# Mutating a nanobody against ribosomal protein bS20

The binder covered a helical surface of bS20, a protein of the small ribosomal subunit, here from a Magnetococcales bacterium. This surface mixed hydrophobic side chains with small, polar and charged ones. The binder was a nanobody of 126 residues, numbered sequentially along the chain rather than by an antibody scheme.

Target sequence: MATHQQAKKRIRQTARITERNRAARSTMRSSIKALETAIEAGDKDKIGQTFTTAMANLHKAASKGLIKKETASRKISRLSARVKGLSA

Starting nanobody: QVQLVESGGGLVQAGGSLRLSCAVSGRTSSDDVYGWFRQAPGKEREFVATIFGLADFTLYADSVKGRFTISRDTAKNMVFLQMNSLKIEDTALYYCAVRLFGTAGNPRNPEFYSYWGQGTQVTVSS

This is the structural model for those sequences.
């Protein structure tokens, strides 16, 4: 029966999507924490590298619908303000 | 498509100053990351400076700290490199580069940048 096989396929697909989304959120959160740690340490090289990674992951999460674009924009703005003035 | 055009290079005596300009055109974002790199004859392209558009966060190569300043004019879509106290060792072809917002990597690494200008020559004489 096609309906029974379609239901089994949807269950497997939902499980794969759920784990992918969980992993993507974890990656995003870890990259933000790495940036925050670099900011607290005053490590300018680490800030530069972790900032690019965190911003990329926030954009990626927004494009996948894991967070709203407005939420990503607010987080980007707040992180950028924290980094501002730590140059040189 | 993004295009970068450097200008302001030339011949200058050691101890002198130059200001390089990079005109940026095409699709850009306030969050883009800009860099200056240089390449002397027979050497690898080396990092000089980077500026993060949104944060105004800057990084410099140790060899240029305190002498060079990277900056932006967001309204004119320009990136600048003010070079003071020039040394003979600063002689090189200087490149402006950009990485569009949303990509990860190390801004000190030339491979981080997606678009490059053709370069402007700086020659420092004794």
């Amino acid at each position: 029966m096609a309906t029974h096989q379609q239901a089994k396929k949807r269950i497997r697909q939902t499980a794969r999507i759920t784990e992918r989304n969980r992993a993507a959120r974890s990656t995003m959160r870890s990259s933000i924490k790495a940036l925050e740690t670099a900011i607290e340490a005053g490590d300018k090289d680490k800030i530069g590298q972790t900032f690019t990674t965190a911003m990329a992951n926030l954009h990626k999460a927004a494009s996948k619908g894991l967070i709203k674009k407005e939420t990503a924009s607010r987080k980007i703005s707040r992180l950028s303000a924290r980094v501002k003035g730590l140059s040189a | 498509q993004v295009q970068l055009v450097e200008s302001g290079g030339g011949l200058v005596q050691a101890g002198g100053s130059l200001r390089l300009s990079c005109a940026v055109s095409g699709r850009t974002s306030s969050d883009d990351v800009y860099g200056w790199f240089r390449q002397a004859p027979g050497k690898e392209r080396e990092f000089v400076a980077t500026i993060f558009g949104l944060a105004d966060f800057t990084l410099y190569a140790d060899s240029v700290k305190g002498r060079f300043t990277i900056s932006r004019d967001t309204a004119k879509n320009m990136v600048f490199l003010q070079m003071n106290s020039l040394k003979i060792e600063d002689t090189a072809l200087y490149y402006c580069a950009v990485r569009l917002f949303g990509t990860a990597g190390n801004p000190r690494n030339p491979e981080f940048y997606s678009y490059w200008g053709q370069g402007t020559q700086v020659t420092v004489s004794s």

All structures and outcomes described here came from computation, and none was measured in an experiment.

At the start, the nanobody's CDR2 loop set F52 against target G48, F51 and T52, while L54, A55 and F57 reached toward target S80, V83 and S87. From CDR3, F101 met target H59 and R108 formed a salt bridge with target D45. Each variant was made from, and compared with, the best design up to that point, called the parent. Mutations always refer to nanobody residues.

## T103->I and S114->D

The variant carrying T103->I and S114->D, both in CDR3, ranked lower than the parent. T103 had only grazed target T52 and A56, and S114 had made no consistent contact. After the change, the model could not place the nanobody reliably, so there were no new contacts to examine. One mutation replaced a hydroxyl with extra hydrocarbon and the other added a negative charge, but their effects could not be separated. Both were dropped.

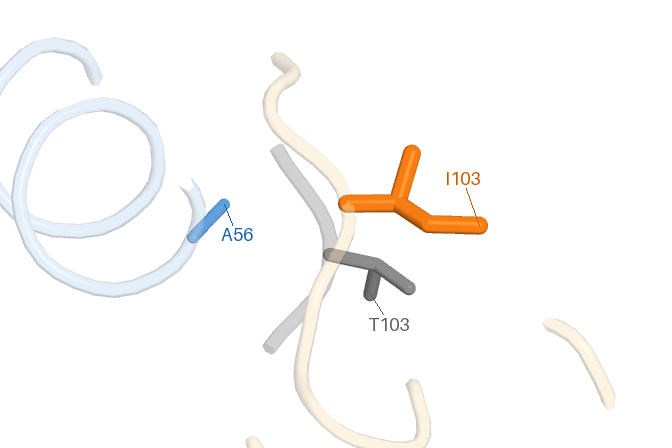
T103->I near target A56, with the old side chain in gray, the new one in orange and the target in blue. In every panel, a dashed line is a polar contact in that particular model; a bond that most other predictions lack is treated as absent in the text.

## N106->D

On its own, N106->D in CDR3 was predicted to be strongly deleterious. The asparagine had lightly touched target Q49, and with aspartate there the binding geometry became uncertain. Aspartate is about the same size, but it is charged and lacks the amide's hydrogen-bond donor. That may have mattered in this particular parent, although so faint a contact did not explain so large a loss. N106 stayed.

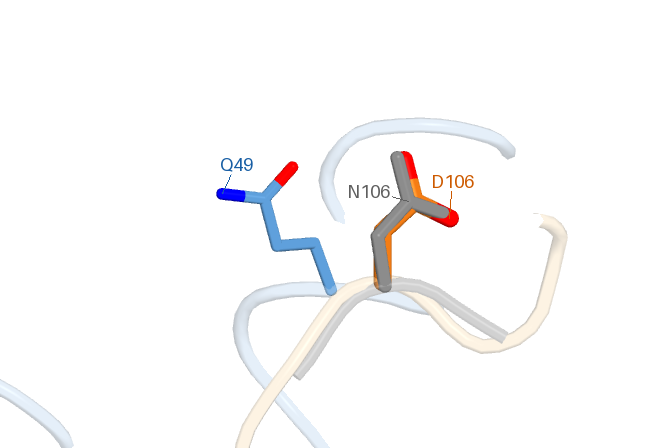
N106->D beside target Q49, with the variant superimposed on the parent's pose.

## L59->F

With L59->F in CDR2, the nanobody was much less likely to bind, by the model. Leucine had rested against target K44, whose long aliphatic stem can serve as a hydrophobic surface. The phenylalanine variant gave no dependable complex. A rigid, wider ring may not have fitted where the branched chain did, and the leucine was kept.

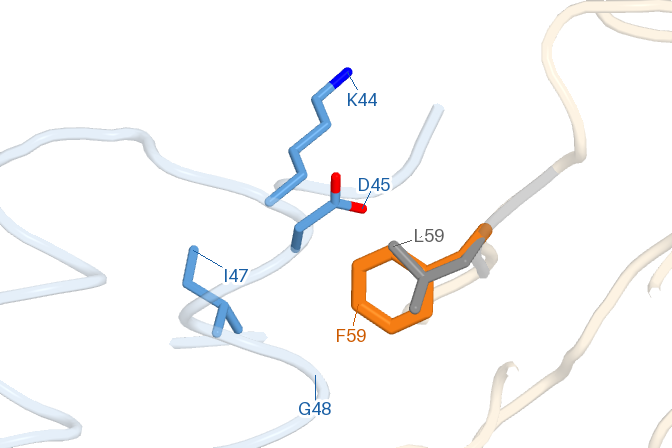
L59->F overlaid on the parent's pose, near target K44, D45, I47 and G48.

## G102->N

The CDR3 mutation G102->N was predicted to be neutral. Glycine had brushed target A56, whereas asparagine reached far enough to lie against target H59. There was evidently room for a side chain, but an added contact did not in itself improve the design. The parent remained unchanged.

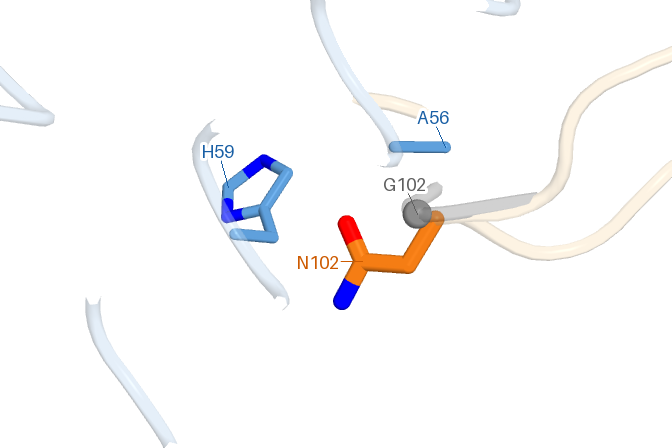
G102->N with target A56 and H59.

## F52->I

Replacing an aromatic residue in CDR2, F52->I, gave a variant that ranked higher. Phenylalanine had contacted target G48, F51 and T52. Isoleucine kept G48 and F51 but no longer lay against T52, and nearby nanobody A55 gained a contact with target K84.

A glycine in a helix leaves a shallow hollow that a partner's hydrophobic side chain can fill. The compact isoleucine plausibly fitted the hollow at target G48 better than the ring and let CDR2 settle against the target. This variant became the parent.

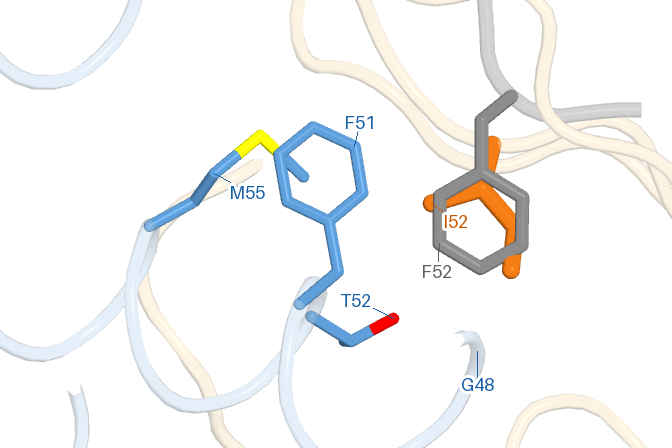
F52->I among target G48, F51, T52 and M55.

## F57->V and R108->W

Together, F57->V in CDR2 and R108->W in CDR3 made binding far less likely, by the model. F57 had been nestled among target K44, I47, G48, V83, L86 and S87, and R108 had paired with target D45. No trustworthy pose emerged for the variant.

Valine is too short to fill the space of a phenyl ring, and tryptophan cannot form a salt bridge. Either loss could have been costly, and this variant could not apportion the blame. Neither mutation was retained.

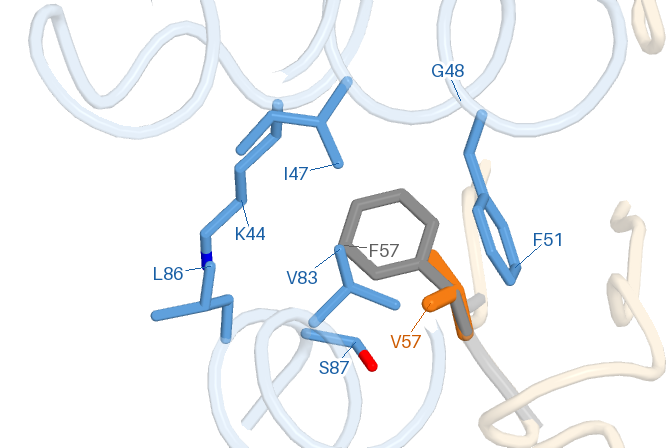
F57->V superimposed on the parent's pose, amid target K44, I47, G48, F51, V83, L86 and S87.

## F57->T

The single mutation F57->T also ranked far below the parent. With the ring gone from the pocket lined by target I47, V83 and L86, the model again failed to settle on a complex. Threonine is both smaller and more polar than phenylalanine, so it probably left much of this hydrophobic surface uncovered. Since R108 was intact, a change at position 57 alone was enough for a large predicted loss. F57 was kept.

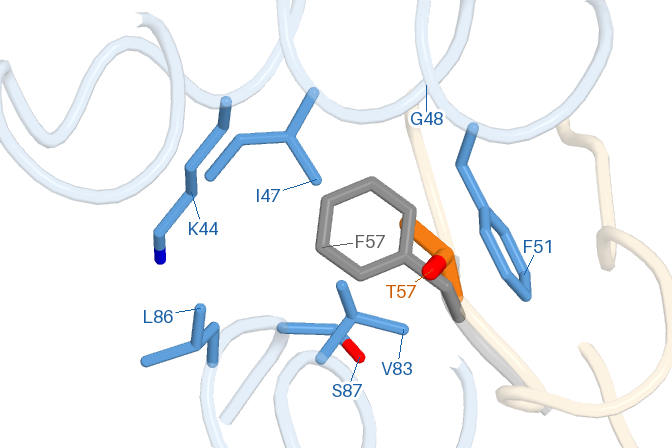
F57->T laid over the parent's pose, with target K44, I47, G48, F51, V83, L86 and S87.

## L54->F

The model rated L54->F in CDR2 as deleterious. Leucine had only skimmed target S80 in this parent, while phenylalanine made fuller contact with both S80 and I76 of the target. The contacts therefore did not account for the result. The ring may have been accommodated at some cost to the loop's conformation, and the variant was set aside.

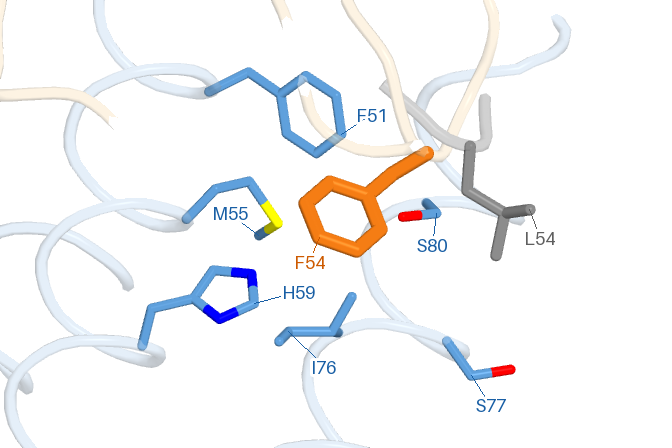
L54->F near target F51, M55, H59, I76, S77 and S80.

## I52->M

A further substitution in CDR2, I52->M, ranked lower than the parent. Isoleucine had lain against target G48 and F51, but methionine held only G48. Methionine is unbranched and flexible, and it seems to have filled the space next to the target's ring less well. With isoleucine ranking above both phenylalanine and methionine, shape appeared to matter here beyond hydrophobicity alone. I52 stayed.

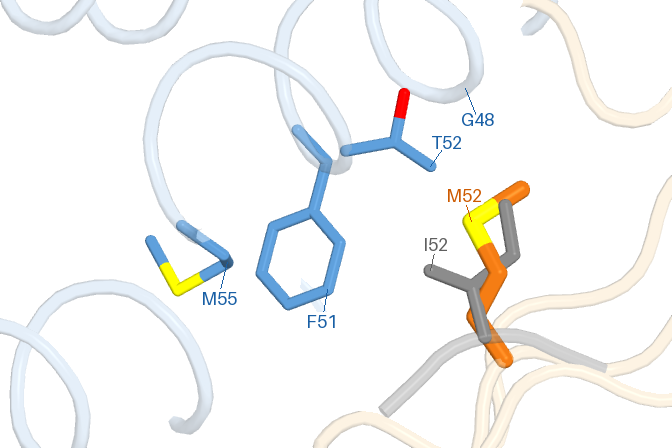
I52->M with target G48, F51, T52 and M55.

## A104->G and R108->K

The CDR3 pair A104->G and R108->K was predicted to be beneficial. Alanine had sat against target T53, whereas glycine only brushed target T52, T53 and A56. Lysine preserved the salt bridge that arginine had made with target D45, and the backbone of nanobody G105 gained a hydrogen bond to target T53.

Removing a methyl group may have freed the loop to make that bond, or lysine may have suited the geometry at D45 better. Neither mutation was tested alone, so the credit belonged to the pair. Both entered the new parent.

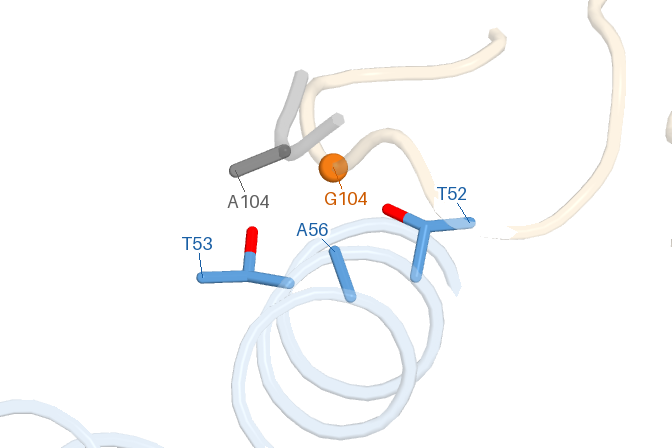
A104->G beside target T52, T53 and A56.

## V33->Y

In CDR1, V33->Y left the nanobody much less likely to bind, by the model. Valine had made only glancing contact with target T52, and the tyrosine variant could not be positioned with confidence. A large ring may have crowded the target or the neighboring loops, a reminder that a residue with little contact can still have little room. The mutation was discarded.

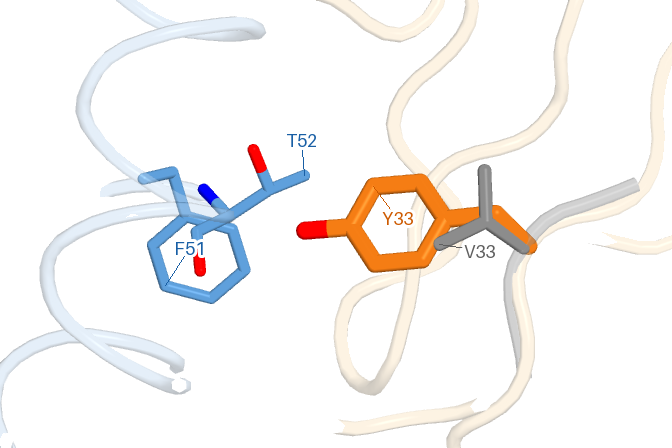
V33->Y overlaid on the parent's pose, near target F51 and T52.

## A55->V

The ranking was essentially unchanged by A55->V in CDR2. Valine touched the same target residues as alanine: F51, S80, V83 and K84. Next door, nanobody L54 lost a contact that it made with target I76 in this parent. The site seemed to accept a slightly larger hydrophobic group, perhaps by shifting the loop, but with no net gain. Alanine was retained.

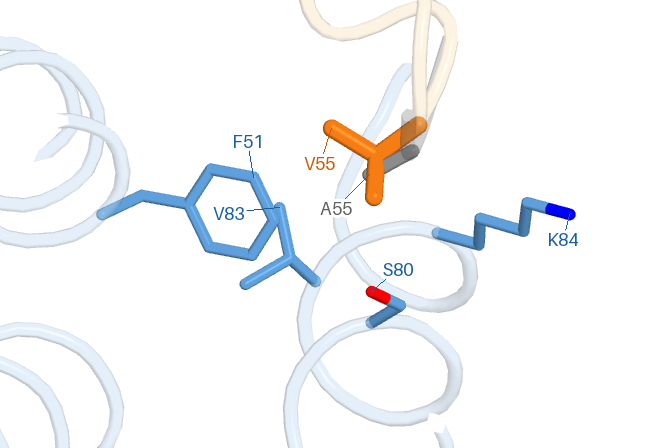
A55->V among target F51, S80, V83 and K84.

## F57->Y

Adding a hydroxyl to the CDR2 ring, F57->Y, was predicted to be strongly deleterious. Phenylalanine had contacted target K44, I47, G48, V83 and S87, while tyrosine yielded no reliable pose. The hydroxyl may have clashed with the pocket or been buried without a hydrogen-bonding partner. Taken with the valine and threonine variants, this suggested a site that needed a large side chain with a nonpolar tip. F57 again stayed.

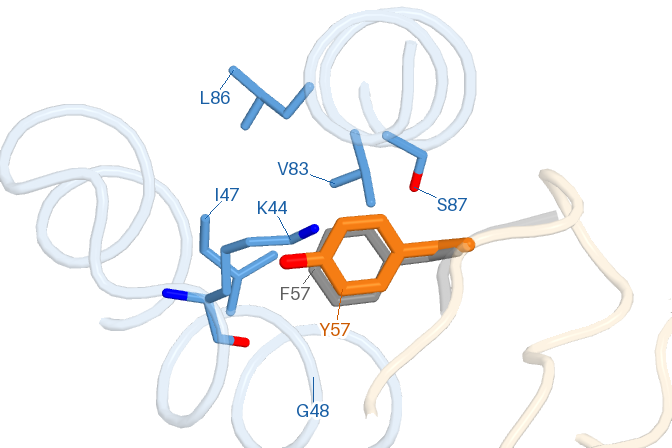
F57->Y superimposed on the parent's pose, with target K44, I47, G48, V83, L86 and S87.

## F112->W

The variant with F112->W in CDR3 was about as likely to bind as the parent, by the model. Both rings lay against target T52, although with tryptophan the hydrogen bond from the nanobody's G105 backbone to target T53 was lost. The larger ring was apparently tolerated but found no new partner, and it was not carried forward.

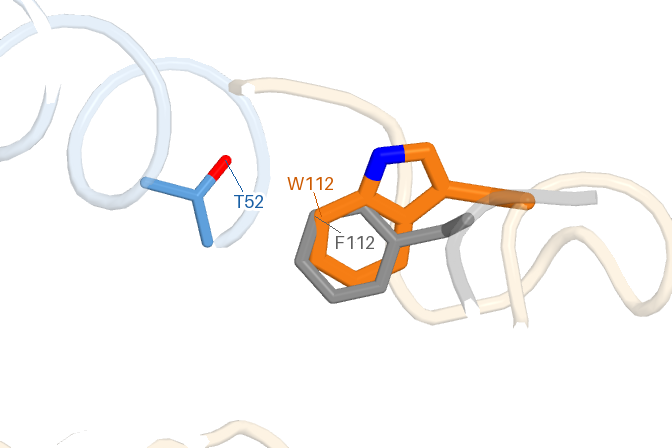
F112->W beside target T52.

## V33->S

A smaller residue in CDR1, V33->S, ranked higher than the parent. Valine had grazed target T52, and serine had no persistent contact with the target. Contacts that this parent made elsewhere also disappeared: nanobody I52 with target T52, L59 with target D45, and F101 with target M55.

These changes did not explain the gain. Since tyrosine had fared so poorly here, one possibility was that a small side chain relieved crowding between the loops. The serine variant became the parent.

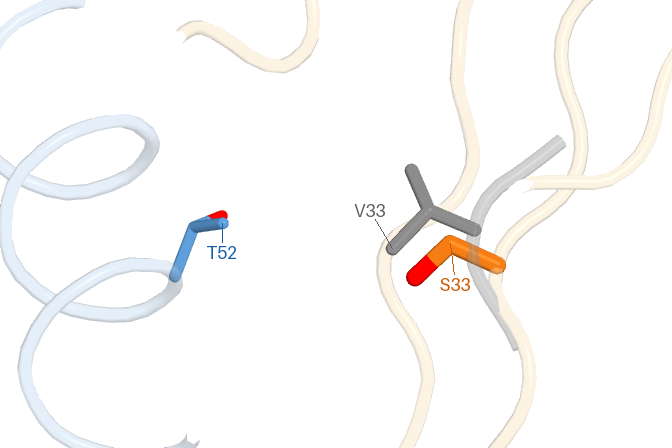
V33->S near target T52.

## F101->P and N106->D

Combining F101->P with N106->D in CDR3 was predicted to be neutral. Proline kept the contact with target H59 that phenylalanine had made, while aspartate touched target Q49 more lightly than asparagine had. Nanobody D31 gained a hydrogen bond to target H59, and R99 came to lie against target T52. Meanwhile, nanobody L54 lost its contacts with target F51, M55 and I76.

The gains and losses may have offset each other. N106->D had been strongly deleterious alone in the starting design, so its effect seemed to depend on context, whether the proline or the mutations accumulated since. The pair was not adopted.

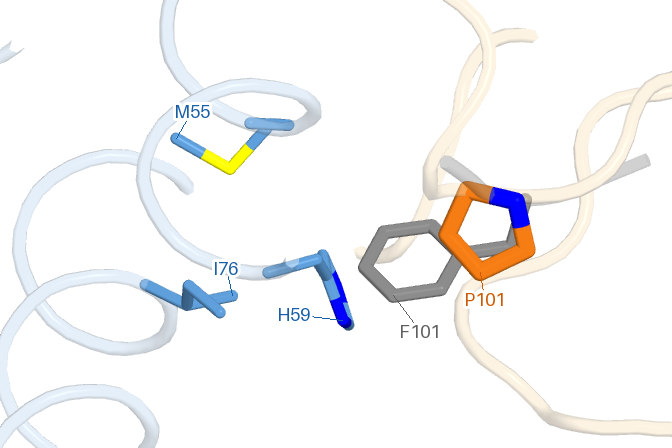
F101->P with target M55, H59 and I76.

## The resulting design

The best design overall carried V33->S, F52->I, A104->G and R108->K. It ranked far higher than the starting nanobody, and its interface was predicted with confidence.

Final nanobody: QVQLVESGGGLVQAGGSLRLSCAVSGRTSSDDSYGWFRQAPGKEREFVATIIGLADFTLYADSVKGRFTISRDTAKNMVFLQMNSLKIEDTALYYCAVRLFGTGGNPKNPEFYSYWGQGTQVTVSS

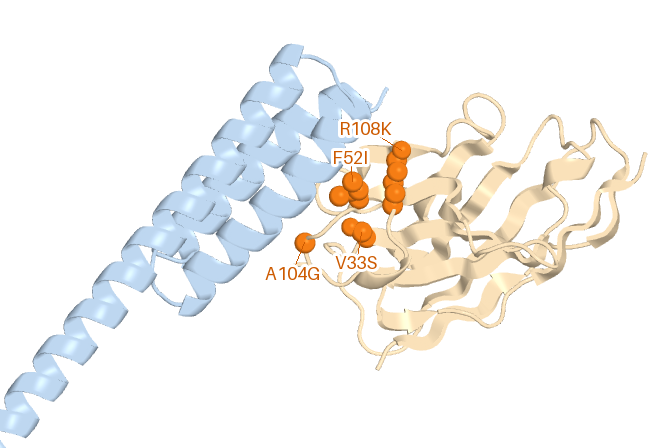
The whole final complex, with the target in pale blue, the nanobody in pale orange and the side chains that differ from the start as orange spheres.

## What the predictions favored on this target

CDR2 carried the hydrophobic center of the modelled interface. The predictions favored phenylalanine at nanobody position 57, in the pocket around target I47, V83 and L86, and a compact, branched isoleucine at 52, over target G48 and F51. Leucine was preferred to phenylalanine at 54, against target F51, M55 and I76, and at 59, against target K44. Alanine or valine served at 55, and nanobody T58 hydrogen-bonded to target S87.

CDR3 supplied a more polar rim. Nanobody R99 hydrogen-bonded to target T52, N106 and P107 lay against target Q49, and F101 met target H59. The favored designs all kept a positive residue at 108 opposite target D45, with lysine there and glycine at 104 preferred as a pair. In CDR1, a small serine ranked best at 33.

The changes to avoid, by the model, were smaller or hydroxyl-bearing residues at 57, aromatic rings at 33, 54 and 59, and phenylalanine or methionine at 52. Aspartate at 106 was a risk that depended on context. Overall, the predictions favored side chains that fitted the available space, and extra bulk brought no gain even when it added contacts.